Nanobody design against glutaredoxin 1

The target is glutaredoxin 1 from Francisellaceae: MKVKIYTRNGCPYCVWAKQWFEENNIAFDETIIDDYAQRSKFYDEMNQSGKVIFPISTVPQIFIDDEHIGGFTELKANADKILNKK

The starting binder is a nanobody of 120 residues: EVQLVESGGGLVQPGRSLTLSCAASGFTFSGRTSGWYRQAPGKQRELVAAINSIGTYYIDSVRGRFTISRDNAKNSIYLQMNSLRPEDTALYYCARAVKNPRTKYSVLYWGQGTQVTVSS

Co-folded model of the target and the binder:
């Protein structure tokens, strides 16, 4: 299982998402985007790419095996499917 | 030729249920992000629910009431709408993003929509 998470410092939902993966013994790669301009560009590029399941404007953003899940809310909503894939 | 045909709309009382269906021809839903959008009178079209190979997404106003699903054998996606409210009244579109092979951008295809009206 390949997990990629895009975050920023000072983001509570980012912390909660990483803790969820840690508690479930799932390794992840984190890309921290603290600069506002770089983060806005990331949203724009992702929203135009066809890689996201819905338009994004926040972090965290989580990808599992290159499939877009969303943020922490979506991680929790899809948790059973994700854990069965493990 | 790519076609998306929505069906299953109608007039229903609040609290009732409807199932919307979308059949595709000229492409497959499998391995691609697909979804349902809606447009209420005087509003912009908004995403309602989406599905890909690993998960689903719902906007907050429908979470817990609507369920998106996909049947790859029938090349169809569905939207089960429970506990319908007057604010769910809209023209509902099935949509799929198709990646342009010559650019990094996607083109969104959708049909003519199916009307859902929730009224006493």
């Amino acid at each position: 299982m390949k997990v990629k998470i895009y975050t920023r410092n000072g983001c509570p939902y980012c912390v909660w998402a990483k803790q969820w993966f840690e508690e479930n013994n799932i390794a992840f790669d984190e890309t921290i985007i603290d600069d506002y301009a770089q983060r806005s560009k990331f949203y724009d590029e992702m929203n135009q790419s066809g890689k996201v399941i819905f338009p994004i404007s926040t972090v965290p953003q989580i990808f599992i095996d290159d499939e877009h899940i969303g943020g922490f809310t979506e991680l929790k909503a899809n948790a059973d499917k994700i854990l069965n894939k493990k | 030729e790519v076609q998306l045909v929505e069906s299953g709309g109608g007039l229903v009382q609040p609290g009732r249920s409807l199932t919307l269906s979308c059949a595709a021809s000229g492409f497959t839903f499998s391995g691609r992000t697909s979804g349902w959008y809606r447009q209420a009178p005087g509003k912009q079209r908004e995403l309602v629910a989406a599905i890909n190979s690993i998960g689903t997404y719902y906007i907050d106003s429908v979470r817990g009431r609507f369920t998106i699903s996909r049947d790859n054998a029938k090349n169809s996606i569905y939207l089960q709408m429970n506990s319908l409210r007057p604010e769910d009244t809209a023209l509902y579109y099935c949509a799929r993003a198709v990646k342009n092979p010559r650019t990094k951008y996607s083109v969104l295809y959708w049909g003519q929509g199916t009307q859902v009206t929730v009224s006493s």

Residues are numbered sequentially along each chain, not by an antibody scheme. The site on the target takes in helical Q48 and S49, a loop from G50 to P55, strand residues I64 and E67 to I69, loop residue D65, and helical E74, N78, K81, I82 and K85.

Nothing here is measured in a lab: structures and outcomes alike are computed predictions. Each round is compared with the reference, the best design so far.

What does A50D, in the binder's CDR2, do to binding? It is predicted to impair it. A small nonpolar side chain becomes a charged one, which would be costly to bury. However, neither design is placed reliably on the target, so no contact can confirm that reason.

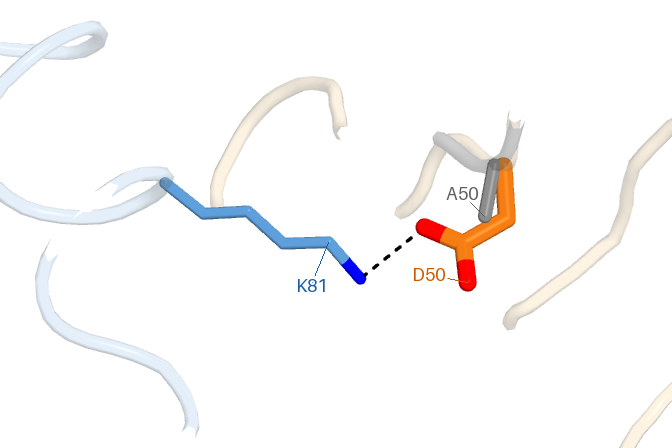
A50D and target K81, with the old binder laid onto the new pose, the old side chain in gray, the new in orange and the target residue in blue. Each close-up shows one of several predicted models, with close polar atoms joined by dashes; a bond that most other predictions lack is treated as absent in the text.

Is the N52Y variant a weaker or stronger partner for the target? Weaker, the prediction suggests. This CDR2 change trades a compact amide for a large aromatic ring. The ring may be hard to accommodate, though the binding geometry is uncertain both before and after.

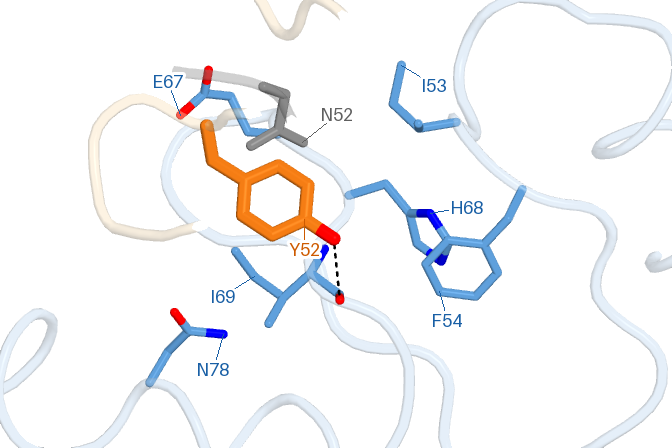
N52Y with target I53, F54, E67, H68, I69 and N78.

What is your best estimate: does I54T with S106M strengthen, weaken or preserve binding? The pair weakens it, by the computed estimate. CDR2 loses hydrophobic surface at position 54, while CDR3 swaps a small hydroxyl side chain for a long, flexible one at 106. There are no dependable contacts to read, and neither change can be blamed alone.

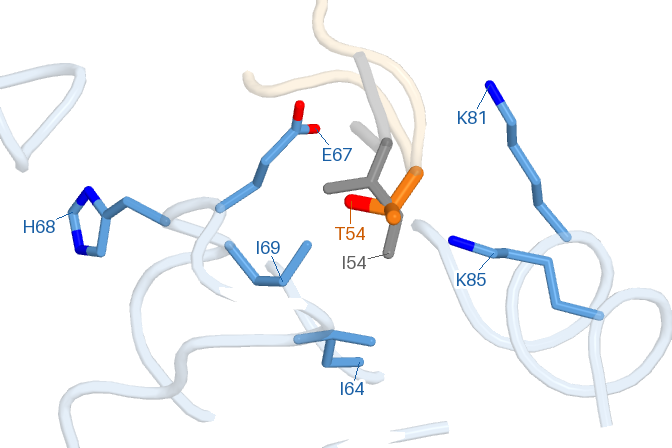
I54T with target I64, E67, H68, I69, K81 and K85.

Which better describes the variant with N52D and I54F, a stronger binder than the reference or a weaker one? A weaker one, as modelled. CDR2 takes on a negative charge and an aromatic ring together. Its position on the target remains unsettled, leaving the cause open.

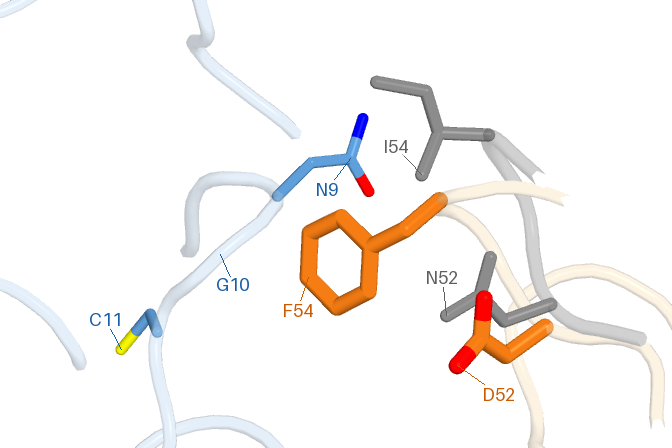
N52D and I54F with target N9, G10 and C11, the old binder laid onto the new pose.

If a variant with T33M and Y57M were built, would it beat the reference? Probably not; it is predicted to fall short. Flexible methionines replace a branched threonine in CDR1 and an aromatic tyrosine in CDR2. Again, the complex is too uncertain to show which matters.

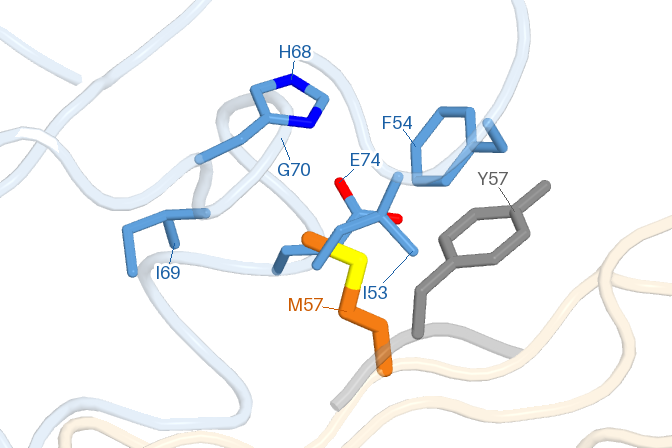
Y57M with target I53, F54, H68, I69, G70 and E74.

How does A50V affect binding? It impairs it, according to the prediction. Valine keeps this CDR2 position nonpolar but adds two methyl groups. Since aspartate also does worse than alanine, space may be limited here, an inference with no reliable structure behind it. The starting design is still the reference.

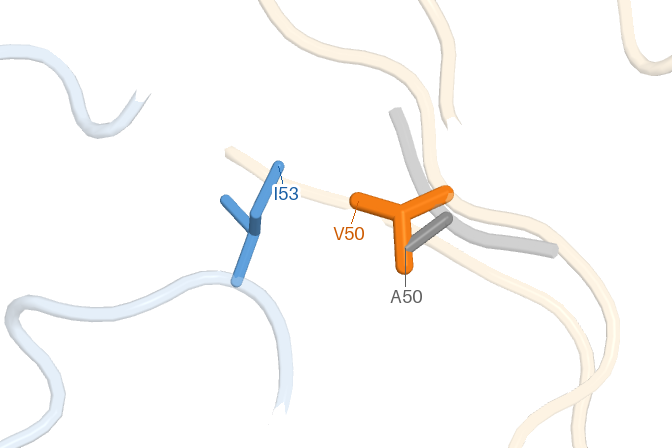
A50V with target I53.

Do S53Y and Y105V together make a weaker or stronger partner? Apparently neither: predicted binding is about the same. CDR2 gains an aromatic ring and CDR3 loses one, without the binder finding a clear placement. The changes could be neutral or could cancel, and neither is kept.

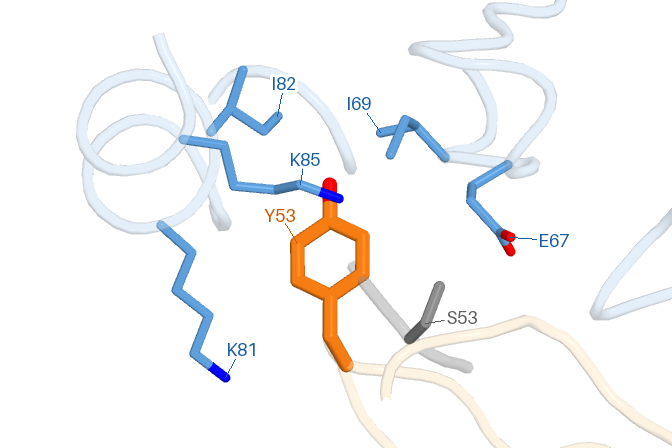
S53Y with target E67, I69, K81, I82 and K85.

Would you expect S53R with Y105H to strengthen, weaken or preserve binding? The pair strengthens it, by this prediction, and the binder now has a well-defined position. In CDR2, R53 lies against target E67, forms a salt bridge with it and hydrogen bonds to the backbone of target D65. Arginine suits such a spot because its long side chain ends in a positive group rich in hydrogen bond donors. In CDR3, H105 only grazes target Q48. This round cannot divide the credit, and both changes enter the new reference.

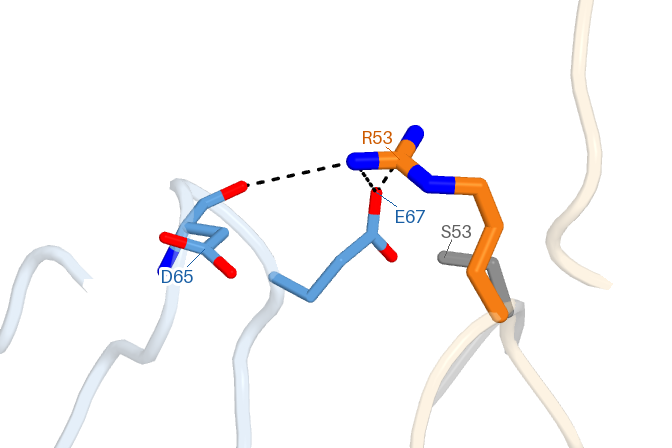
S53R with target D65 and E67.

Is the T33L variant better described as a stronger or a weaker binder than this reference? Stronger, as computed. Both threonine and leucine at this CDR1 position rest against target I53, but leucine offers a larger, wholly nonpolar surface, which probably suits that isoleucine better. Elsewhere, binder R63 loses a salt bridge with target E74, and binder R53 comes near the like charge of target K85. The design improves despite these shifts, and L33 is carried forward.

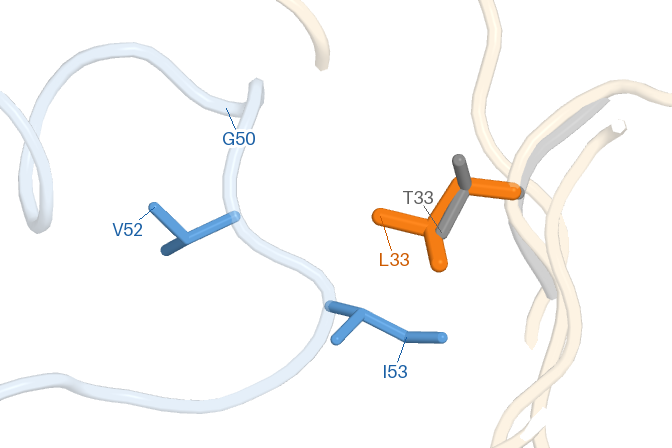
T33L with target G50, V52 and I53.

Suppose the L33S variant were built: would it outdo the reference? Probably not; its predicted binding falls far short. Where leucine sits against target I53, the short, polar serine hardly reaches it. Binder Y57 also loses its contact with I53, and binder S106 its contact with target G50. Nonpolar bulk at position 33 thus seems to help seat other binder residues on the target loop.

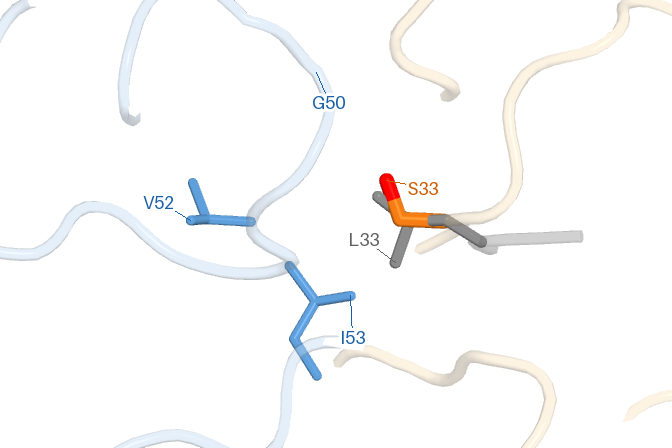
L33S with target G50, V52 and I53.

What happens to binding with A97P, in CDR3? It is predicted to improve. Alanine has no lasting contact with the target, whereas the proline ring settles against target G50, whose lack of a side chain allows a close approach. Binder L33 now also meets target K51, and binder H105 presses against target Q48 and hydrogen bonds to it, although binder S106 stops packing against G50. Proline restricts the backbone, so it may also hold CDR3 in a useful shape. P97 joins the reference.

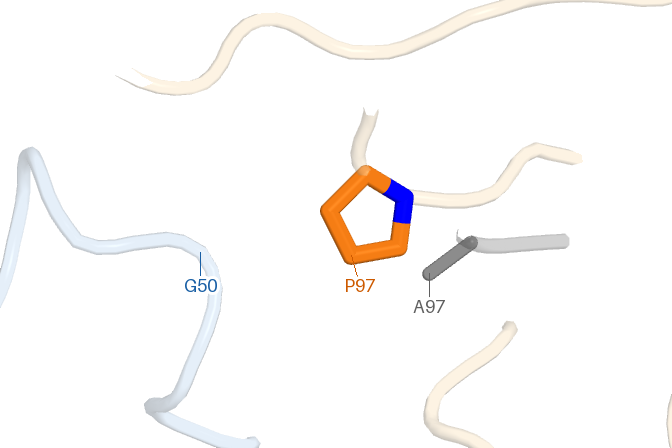
A97P with target G50.

Is a variant with A50G and P97G a stronger or weaker partner? Weaker, it appears from the prediction. Binder position 50 goes from resting on target I53 to scarcely brushing it, and position 97 lets go of target G50. Binder L33 loses target K51, binder N52 loses target I53, and binder H105 loses its hydrogen bond to target Q48. New contacts from binder S106 to target S49 and G50 evidently do not compensate. Glycine removes packing surface and adds flexibility, so either change could be responsible.

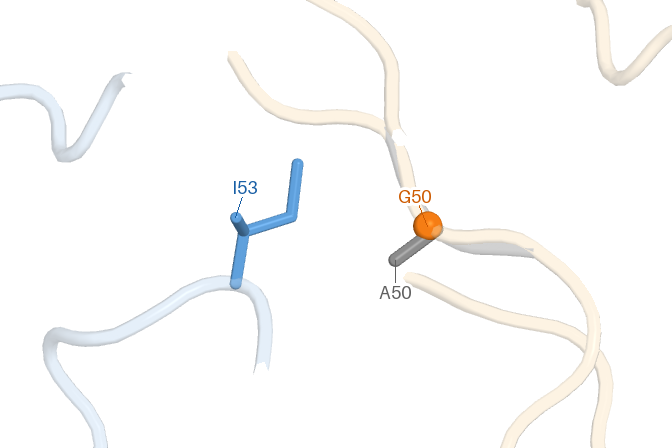
A50G with target I53.

By your estimate, does R53S strengthen, weaken or preserve binding? It greatly weakens predicted binding. Serine still touches target E67, but the salt bridge and the hydrogen bonds to target D65 and E67 disappear, and binder N52 loses contact with E67 too. This round isolates the arginine, whose interactions appear to be worth much more than any repulsion from target K85. R53 stays.

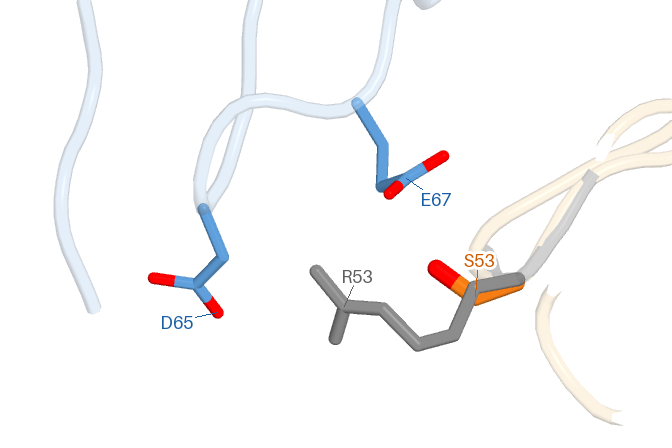
R53S with target D65 and E67.

Which fits the variant with A50V and Y57H, stronger than the reference or weaker? Far weaker, as modelled, and it can no longer be placed with confidence. In the reference, binder A50 touches target I53, while binder Y57 spans target I53, F54 and E74. Valine may crowd this patch, and the smaller, more polar histidine may cover it less well. A50V is unfavorable alone in the starting design, but its share of this loss is unknown.

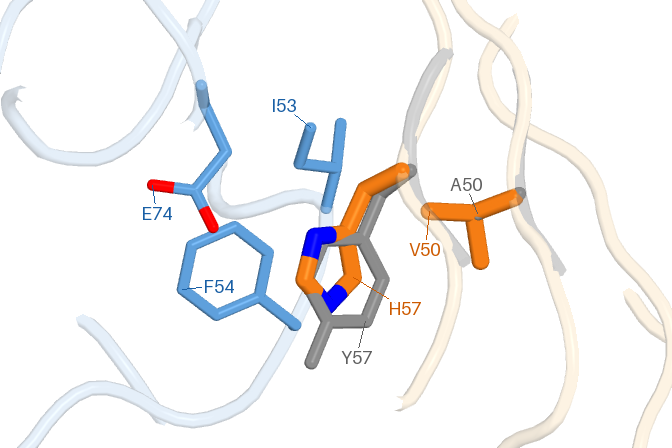
Y57H and A50V with target I53, F54 and E74.

If it were made, would the L33I variant beat the reference? Probably not; they are predicted to be about even. Isoleucine keeps leucine's contacts with target K51 and I53 and adds target V52, while binder N52 loses its contact with target E67. Position 33 seems to care more about nonpolar bulk than about where the side chain branches. The reference keeps leucine.

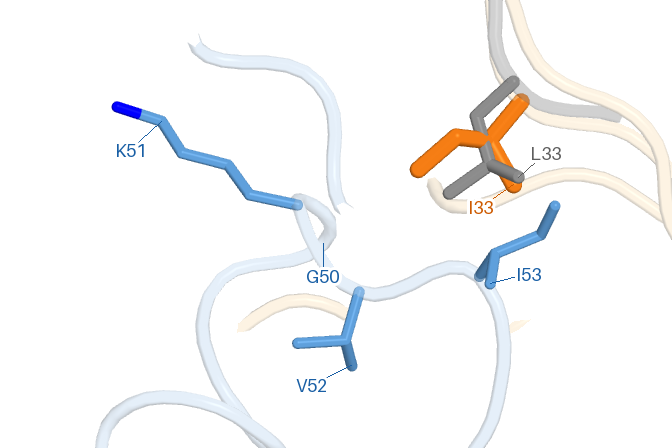
L33I with target G50, K51, V52 and I53.

What effect does H105E have on binding? It is expected to impair it. Histidine both lies against target Q48 and hydrogen bonds to it, whereas glutamate makes only glancing contact. A plausible reading is that the flat, polar ring fits against the glutamine amide better than a flexible carboxylate that prefers water. H105 is retained.

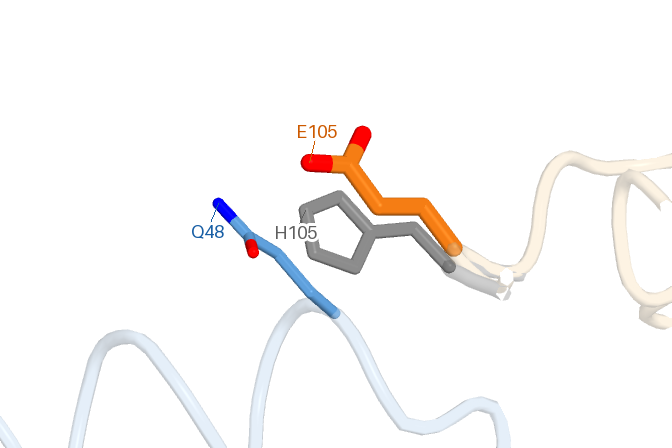
H105E with target Q48.

Does combining R53S with H105E give a weaker or stronger partner? A much weaker one, the prediction indicates. The binder gives up both the arginine that engages target D65 and E67 and the histidine that engages target Q48, and its placement becomes uncertain. Each change is unfavorable alone, and together they probably loosen two separate parts of the interface.

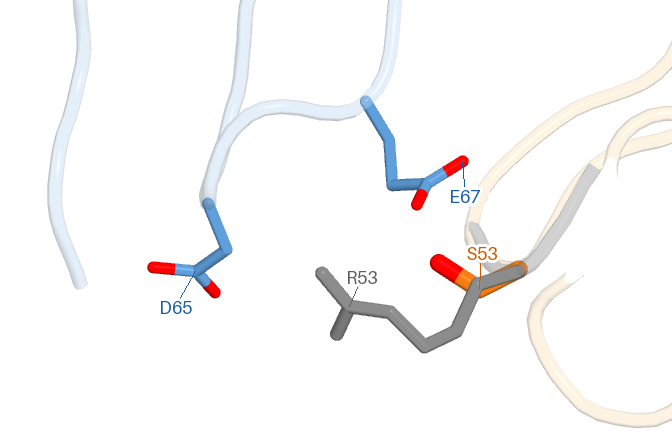
R53S with target D65 and E67.

The best design overall carries T33L, S53R, A97P and Y105H, ranks far above the start in predicted binding, and has a confidently modelled interface: EVQLVESGGGLVQPGRSLTLSCAASGFTFSGRLSGWYRQAPGKQRELVAAINRIGTYYIDSVRGRFTISRDNAKNSIYLQMNSLRPEDTALYYCARPVKNPRTKHSVLYWGQGTQVTVSS

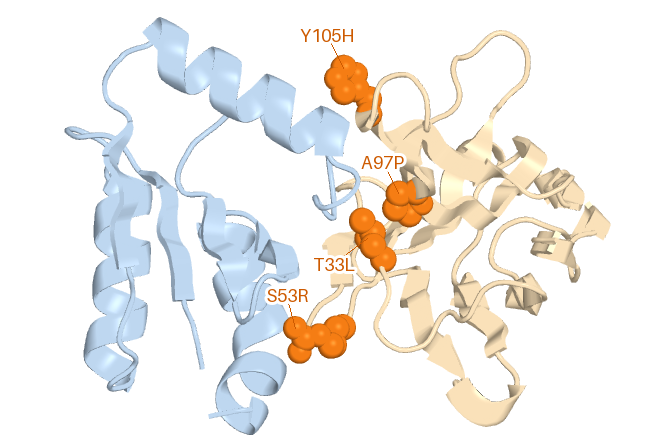
The whole final complex, with the target in pale blue, the binder in pale orange and the side chains that differ from the start as orange spheres.

So what does this target want from a binder? At target D65 and E67, the predictions favor arginine at binder position 53, supplying reach, positive charge and hydrogen bonds. Around target I53, they favor a nonpolar surface, with leucine or isoleucine at binder position 33 and a small alanine at 50. In CDR3, they favor proline at 97 against target G50 and histidine at 105 against target Q48.

Other binder residues complete the modelled interface, though their individual roles are less well established. N52 hydrogen bonds to the backbone of target H68, hydrophobic I54 sits among target I64, E67, I69 and K85, and aromatic Y57 joins framework L47 against target F54. Binder T56 hydrogen bonds to target N78, and binder S106 to the backbone of target Q48 and S49.

The predictions argue against serine at binder positions 33 or 53, glutamate at 105 and, in the starting design, aspartate or valine at 50 and tyrosine at 52. Glycines at 50 and 97, and replacements of I54 or Y57, are disfavored only as parts of paired changes, so those warnings are less certain.